The target was a protein tyrosine phosphatase from Phycisphaerae, and the binder was a 67-residue minibinder. All structures and binding outcomes described here were computed predictions, with none measured experimentally.

Target sequence: MQPDGSPIRVLFLCLGNICRSPAAEGIFIHRARERGVLDRFEVDSAGLGGWHAGERPDPRTLAEAARRGIHVPSIARQLAERDLDHHHVIVYMDAQNRAGLERRGAPRDRLRAMSSFRPDAGPDDVADPYEHGPEAFVAMFDHLERAVDGMLDELAGGDSSRAAGARGVRR

Starting binder: MHFKYLTPEEAEEFREIFEKLERMVENGETMSEEDEEEFTRAFKKLKNPKGRREVHKIMKEFTRLLQ

Folding the sequences together gives this model.
Amino acid sequence: MQPDGSPIRVLFLCLGNICRSPAAEGIFIHRARERGVLDRFEVDSAGLGGWHAGERPDPRTLAEAARRGIHVPSIARQLAERDLDHHHVIVYMDAQNRAGLERRGAPRDRLRAMSSFRPDAGPDDVADPYEHGPEAFVAMFDHLERAVDGMLDELAGGDSSRAAGARGVRR
Amino acid sequence: MHFKYLTPEEAEEFREIFEKLERMVENGETMSEEDEEEFTRAFKKLKNPKGRREVHKIMKEFTRLLQ
């Protein structure tokens, strides 16, 4: 929650906005709802490239999300200049994404690697699963779930007092 | 440049696009909005999922190389 009580604006970013950033968006919404803190966030995703714009996520992304009971609401879109000033944090998946954001003038103090939120040791990048089989999509979701849990701990941990009224409720 | 999953007409269109991008990499140029729109229009016509993946892979590399 921002100091003035307004939501934290989060953008997940990857190359095409059909695999990694849609999965991150869906997982984040799902987990924030489970924690009772979704209303503290405005969540979106985008891609550096625009050639998938208007498309739903990759069917393989949707299949793995469905297997986990996660709804992915994303519709692919290209990162716009407006995004660079709008979001409080822009979360990128790999070094190529970071470089592309910097070339487009994204404020460096708003950029975070998705993996930087993980509470445990792991890869620096969320690998692009696009050219790989089902195991890569499973691995992507496993990575993103751990990173999202750490992200919510960091961004919502100090302001989770509203959810504290439900102490003892199991999910 | 050879494409496994494109028709001959599709292959020619993407060959022309990618050869132009390759020259831009050699010249240190950046991709314009018009270049992106040209690729996107051609990409939207592709229906074969394997062809789309093949073309996406190549475009990912050009996105990395072009500033």
């Amino acid at each position: 929650m921002q100091p003035d009580g307004s939501p934290i604006r989060v953008l997940f970013l990857c190359l095409g906005n059909i695999c990694r950033s849609p999965a991150a968006e869906g997982i984040f919404i799902h987990r924030a709802r489970e924690r009772g803190v979704l209303d503290r966030f405005e969540v979106d995703s985008a891609g550096l490239g625009g050639w998938h714009a208007g498309e739903r996520p990759d069917p393989r992304t949707l299949a793995e999300a469905a297997r986990r009971g996660i709804h992915v609401p994303s519709i692919a879109r290209q990162l716009a200049e407006r995004d660079l000033d709008h979001h409080h944090v822009i979360v990128y998946m790999d070094a190529q994404n970071r470089a592309g954001l910097e070339r487009r003038g994204a404020p460096r103090d708003r950029l975070r690697a998705m993996s930087s939120f993980r509470p445990d040791a792991g890869p620096d990048d969320v690998a692009d699963p696009y050219e790989h089989g089902p195991e890569a999509f499973v691995a992507m979701f496993d990575h993103l779930e751990r990173a999202v849990d750490g992200m919510l701990d960091e961004l919502a941990g100090g302001d989770s007092s509203r959810a504290a009224g439900a102490r003892g409720v199991r999910r | 440049m050879h494409f496994k999953y494109l028709t001959p007409e599709e292959a020619e269109e993407f060959r022309e696009i990618f050869e132009k991008l390759e020259r831009m990499v050699e010249n240190g140029e950046t991709m314009s909005e018009e270049d992106e729109e040209e690729f996107t229009r051609a990409f939207k016509k592709l229906k074969n999922p394997k062809g789309r993946r093949e073309v996406h892979k190549i475009m990912k590399e050009f996105t990395r190389l072009l500033q």

The site lay mostly in the target's loops, which supplied Leu15, Ile18, the stretch from Leu48 to Ala53, Glu55, Gln78, Asp128, Tyr130 and Glu131. Target helices added Arg60, Gln96, Arg103 and Arg104. The binder faced this surface with its second and third helices.

## Variant 1: Tyr5His/Lys44Arg

Tyr5His/Lys44Arg gave a predicted gain over the starting design. Binder position 5, in a loop, had no steady target contact before or after. In helix 2, Arg44 kept the lysine's hydrogen bond to the backbone of target Ala53 but lost its salt bridge with target Glu55. Binder Glu36 newly packed against target Trp51 and hydrogen-bonded to the Gly50 backbone. Those additions may have helped, though neither substitution could be credited alone. Both were carried forward in the current lead.

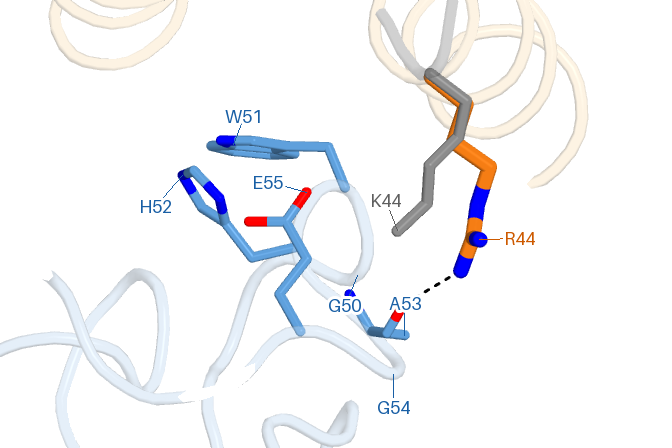
Lys44Arg near target Ala53 and Glu55, with the old side chain in gray, the new one in orange and target residues in blue. Here and below, any dashes link polar atoms that lie close in one sampled model; some don't hold up in repeat predictions, and the text doesn't count them.

## Variant 2: Thr63Phe/Arg64Pro

A predicted gain followed from Thr63Phe/Arg64Pro, near the end of helix 3. Thr63 had only grazed target Leu15 and Trp51, whereas Phe63 packed against both and reached Leu48 and Gly49. A large ring plausibly suited this nonpolar patch. Pro64 retained the arginine's contact with target Gln96 and added a backbone hydrogen bond to target Arg103.

Elsewhere, binder Lys60 formed a salt bridge with target Glu131, and binder Glu36 lost its recent contacts. The individual contributions were unresolved, and both substitutions joined the current lead.

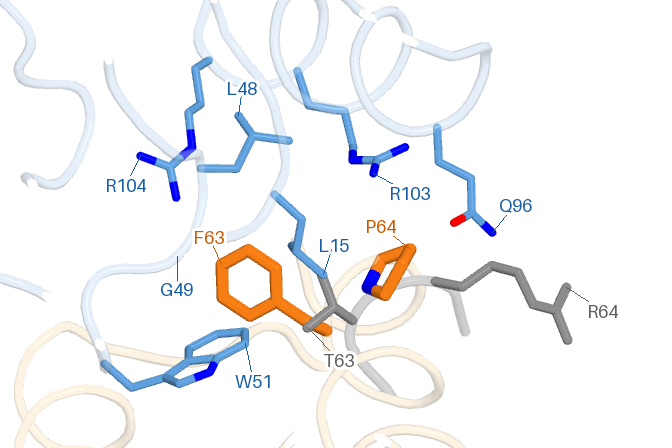
Thr63Phe/Arg64Pro with target Leu15, Leu48, Gly49, Trp51, Gln96 and Arg103.

## Variant 3: Phe39Leu/Lys57Tyr

Phe39Leu/Lys57Tyr produced a large predicted loss. Leu39 in helix 2 still met target Trp51, and Tyr57 in helix 3 still met target Glu131. Binder Thr40 even added a hydrogen bond to the target's Gly50 backbone. The contacts did not explain the result, and the pair was dropped.

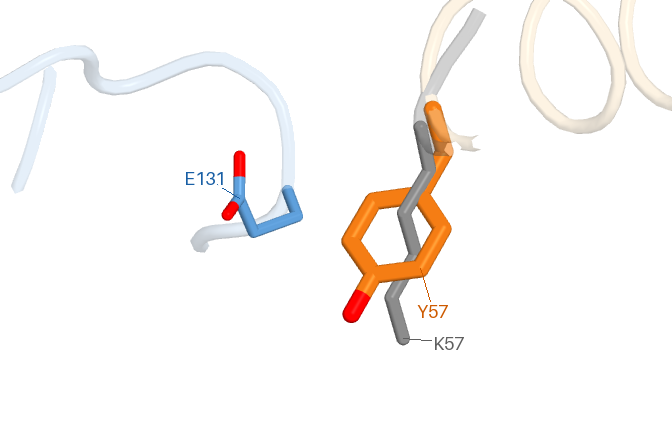
Lys57Tyr beside target Glu131.

## Variant 4: Lys57Ile

On its own, Lys57Ile brought a predicted gain and entered the current lead. The lysine had packed against target Glu131, and isoleucine added contact with target Tyr130. A branched hydrocarbon against that aromatic ring probably accounted for the benefit, which came even though binder Glu61 now lay near the like-charged Glu131.

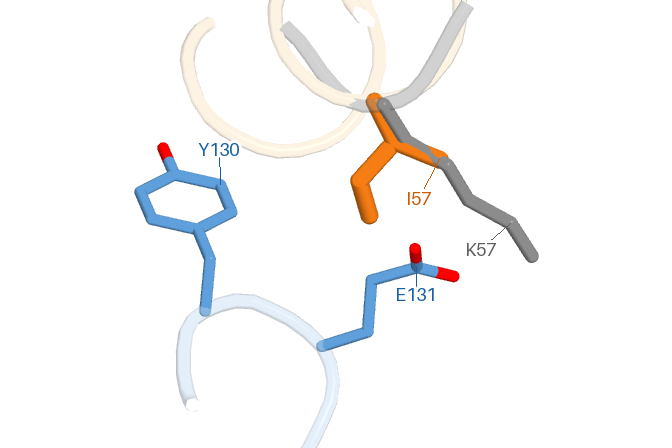
Lys57Ile with target Tyr130 and Glu131.

## Variant 5: His56Ile/Phe63Val

The predicted loss from His56Ile/Phe63Val was large. In helix 3, Ile56 preserved packing against target Trp51 and Tyr130 but could not replace the histidine's hydrogen bonds to target Trp51 and His52. Val63 kept target Leu15, touched Gln96 and made a backbone hydrogen bond to Arg103, while giving up Leu48, Gly49 and Trp51. Binder Ile57 and Lys60 also stopped packing against target Tyr130 and Asp128, respectively. Either substitution could have been costly, and neither was kept.

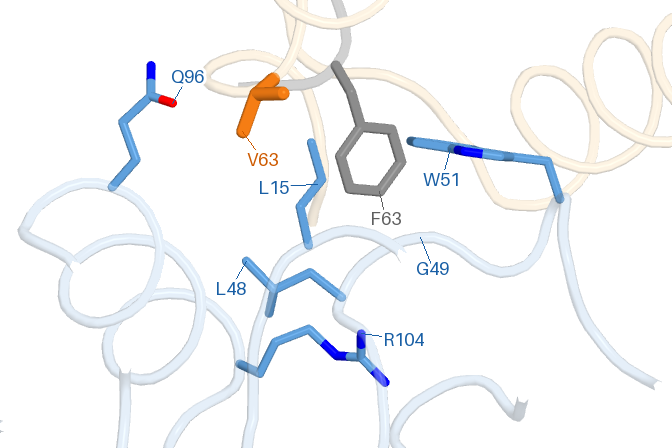
Phe63Val with target Leu15, Leu48, Gly49, Trp51 and Gln96.

## Variant 6: Arg52Tyr/Arg53Leu

Arg52Tyr/Arg53Leu, in helix 3, led to a large predicted loss and was discarded. Binder Arg52 had formed a salt bridge with target Glu55, while binder Arg53 had packed against target Tyr130 close to the positive target Arg60. The variant could not be placed reliably on the target, so its contacts were unknown. Losing the salt bridge may have outweighed any relief from repulsion.

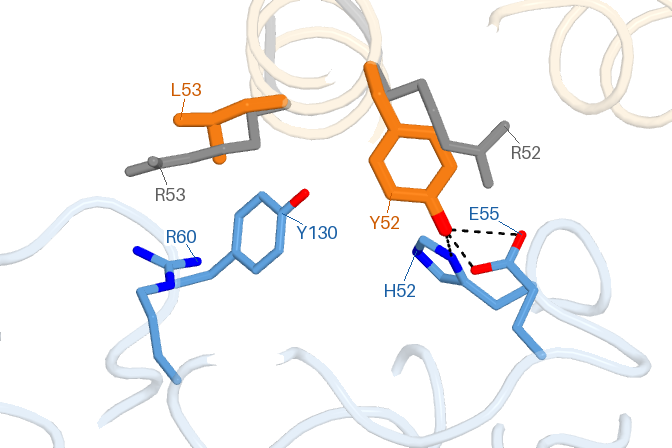
Arg52Tyr/Arg53Leu with target His52, Glu55, Arg60 and Tyr130.

## Variant 7: Thr40Val/Phe63Met

With Thr40Val/Phe63Met came a large predicted loss. Val40 in helix 2 packed against target Trp51, as threonine had. Met63 retained target Leu15, Leu48 and Trp51 but missed Gly49, and binder Pro64 lost target Gln96. A flexible chain may have filled the patch less well than a ring, although removing the hydroxyl at binder position 40 could also have mattered. The current lead stood.

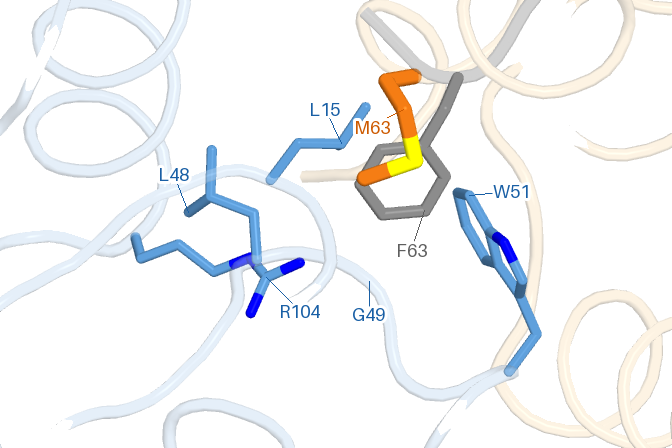
Phe63Met with target Leu15, Leu48, Gly49 and Trp51.

## Variant 8: Met59Gln/Phe63Val

Met59Gln/Phe63Val was set aside after a large predicted loss. Gln59 in helix 3 still touched target Trp51, but with a polar amide in place of a hydrophobic chain. Val63 again exchanged target Leu48, Gly49 and Trp51 for Gln96 and Arg103. Binder Lys60 and Pro64 lost their packing against target Asp128 and Gln96, respectively. The repeated pattern suggested that valine was too small, without isolating its effect.

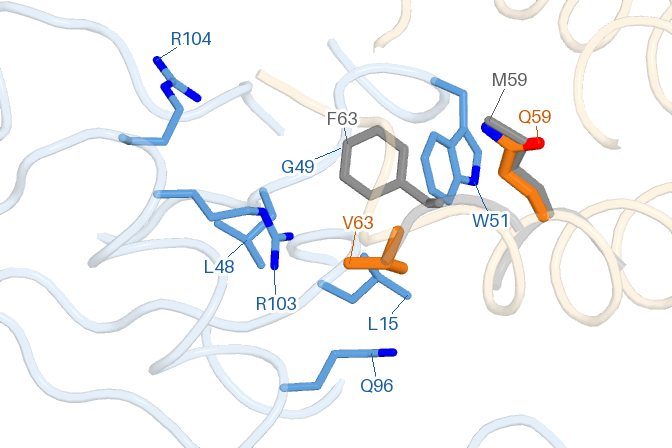
Met59Gln/Phe63Val with target Leu15, Leu48, Gly49, Trp51, Gln96 and Arg103.

## Variant 9: Ile57Ala/Met59Phe

Ile57Ala/Met59Phe resulted in a predicted loss and was not retained. Ala57 touched target Glu131 but no longer reached Tyr130, while Phe59 took over the methionine's packing against target Trp51. Binder Arg53 and His56 added packing against target Arg60 and His52, respectively, and binder Lys60 stopped packing against target Asp128. The missing Tyr130 contact was a plausible cause, consistent with variant 4.

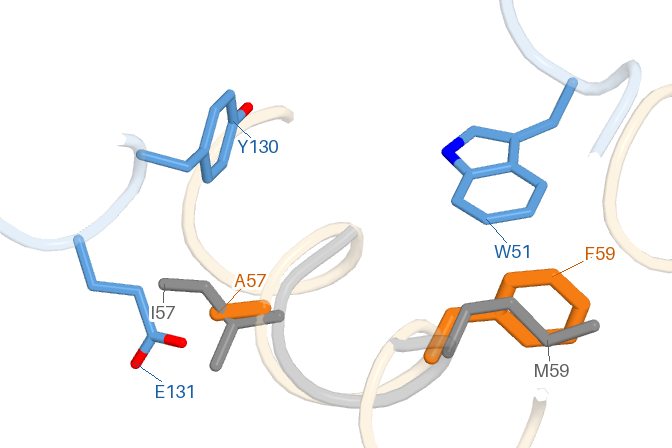
Ile57Ala/Met59Phe with target Trp51, Tyr130 and Glu131.

## Variant 10: Phe43Tyr/Ile57Lys

For Phe43Tyr/Ile57Lys, the outcome was a large predicted loss. Tyr43 in helix 2 packed against target Trp51 and His52, like phenylalanine. Restoring Lys57 forfeited target Tyr130, and binder Lys60 lost its salt bridge with target Glu131. Reversing the earlier substitution probably contributed, leaving the effect of the added hydroxyl uncertain. Neither change was kept.

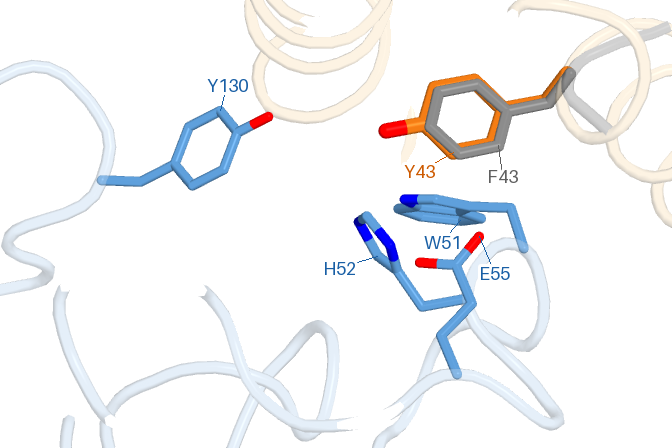
Phe43Tyr with target Trp51, His52, Glu55 and Tyr130.

## Variant 11: Arg52Met/Lys60Arg

Arg52Met/Lys60Arg showed a large predicted loss, and no dependable binding arrangement emerged. Methionine removed the charge that had paired with target Glu55. Binder Lys60, in helix 3, had packed against target Leu15 and Asp128 and formed salt bridges with Asp128 and Glu131. Arginine preserved that charge, but its broader tip may have fitted poorly. Both substitutions were dropped.

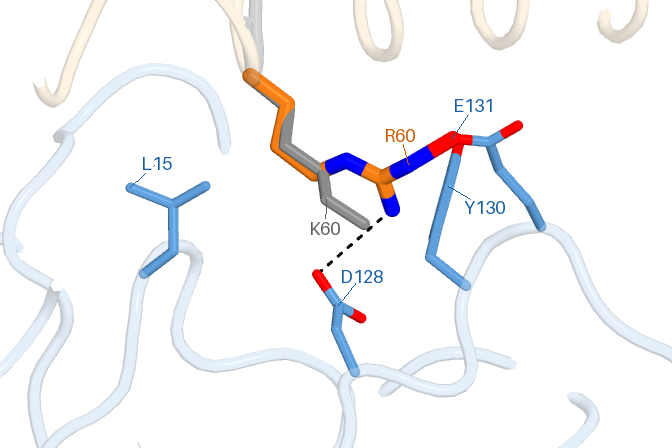
Lys60Arg with target Leu15, Asp128, Tyr130 and Glu131.

## Variant 12: Phe43His

The single substitution Phe43His caused a large predicted loss and was rejected. Histidine maintained packing against target Trp51 and His52 and added a hydrogen bond to the Trp51 backbone. That bond apparently did not compensate for burying a smaller, more polar ring.

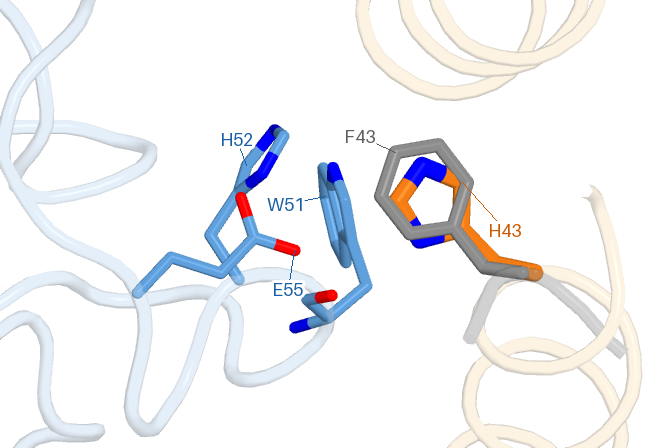
Phe43His with target Trp51, His52 and Glu55.

## Variant 13: Phe43Leu

Phe43Leu likewise gave a large predicted loss. Leucine touched target Trp51 but not His52, and binder His56 stopped packing against Trp51. Hydrophobicity alone therefore seemed insufficient, with the size and flat shape of phenylalanine probably mattering too. Phe43 stayed.

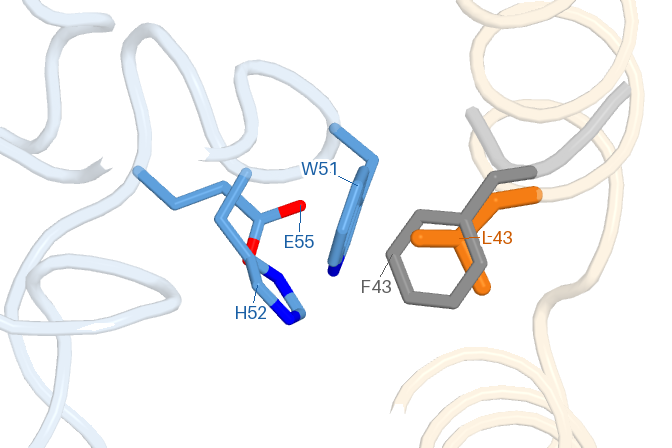
Phe43Leu with target Trp51, His52 and Glu55.

## Variant 14: Glu36Arg/Arg44Met

A large predicted loss accompanied Glu36Arg/Arg44Met in helix 2. Arg36 lost the glutamate's hydrogen bond to target Gln78 and put a positive charge near target Arg104. Position 44 went from brushing target Ala53 to brushing Trp51. The charge reversal seemed the likelier cause, and the pair was discarded.

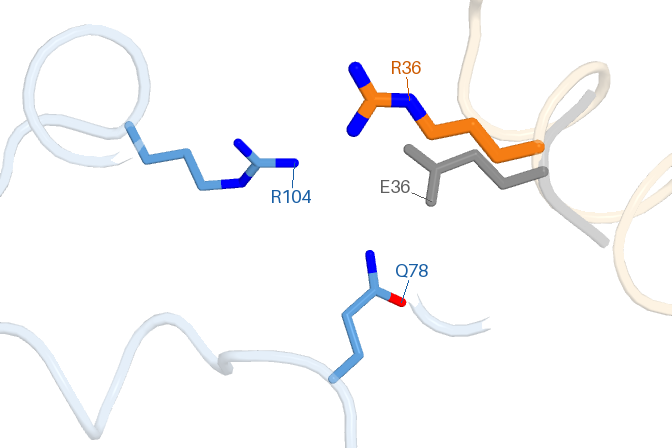
Glu36Arg with target Gln78 and Arg104.

## Variant 15: Phe39Met

Phe39Met registered a predicted loss and was not adopted. Methionine still packed against target Trp51, and binder Thr40 gained a hydrogen bond to the target's Gly50 backbone, as it had alongside Leu39. The contacts offered no clear explanation, but an aromatic ring may have suited the tryptophan better than either aliphatic chain.

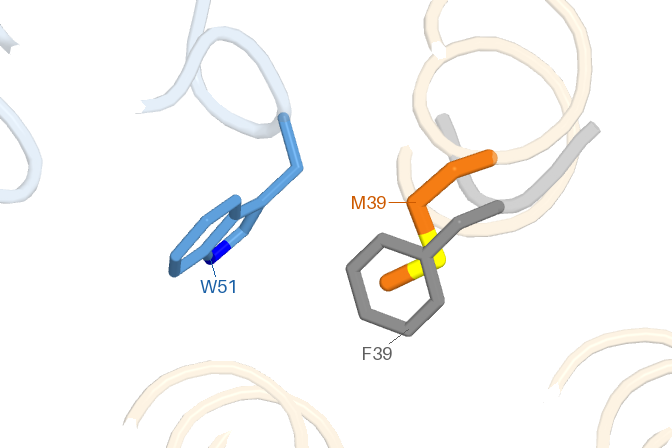
Phe39Met beside target Trp51.

## Variant 16: Phe43Ile/His56Gln

Phe43Ile/His56Gln incurred a large predicted loss, with no trustworthy placement on the target. It removed binder rings that had engaged target Trp51 and His52, with His56 also packing against target Tyr130. Glutamine can form hydrogen bonds, but probably not with the same geometry. The cost could not be divided between the substitutions, and neither was kept.

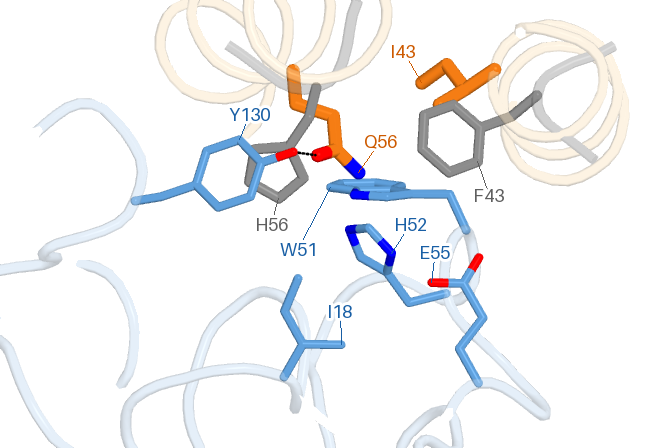
Phe43Ile/His56Gln with target Ile18, Trp51, His52, Glu55 and Tyr130.

## Final design

The best design was variant 4, carrying Tyr5His/Lys44Arg/Lys57Ile/Thr63Phe/Arg64Pro. It represented a large predicted gain over the start, with a confidently modelled interface.

Final binder: MHFKHLTPEEAEEFREIFEKLERMVENGETMSEEDEEEFTRAFRKLKNPKGRREVHIIMKEFFPLLQ

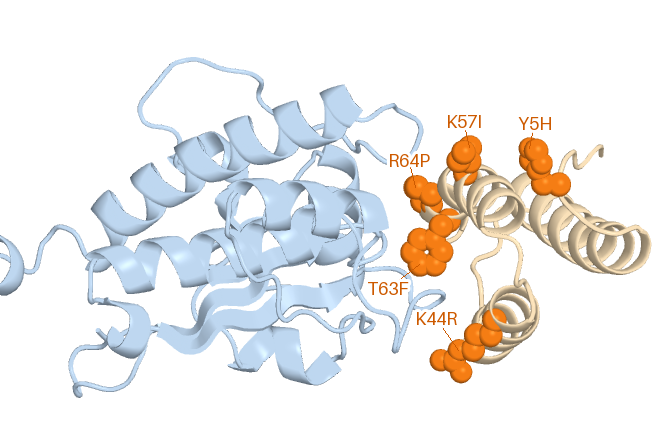
The final complex, with the target in pale blue, the binder in pale orange and side chains that differ from the start as orange spheres.

## What the predictions favor

The predictions favored enclosing target Trp51 with binder Phe39, Thr40, Phe43, His56, Met59 and Phe63. Single substitutions directly supported phenylalanine at binder positions 39 and 43, and isoleucine at 57, where it reached target Tyr130.

Evidence from paired substitutions pointed to a large ring at binder position 63 against target Leu15, Leu48 and Gly49, and a hydrogen-bonding histidine at 56. It also favored binder Arg52 opposite target Glu55, binder Lys60 between target Asp128 and Glu131, and binder Glu36 beside target Gln78.

Changes to avoid, on these predictions, included shrinking the phenylalanines, putting a polar ring at binder position 43, removing the salt bridges of binder Arg52 and Lys60, and bringing positive charge toward target Arg104.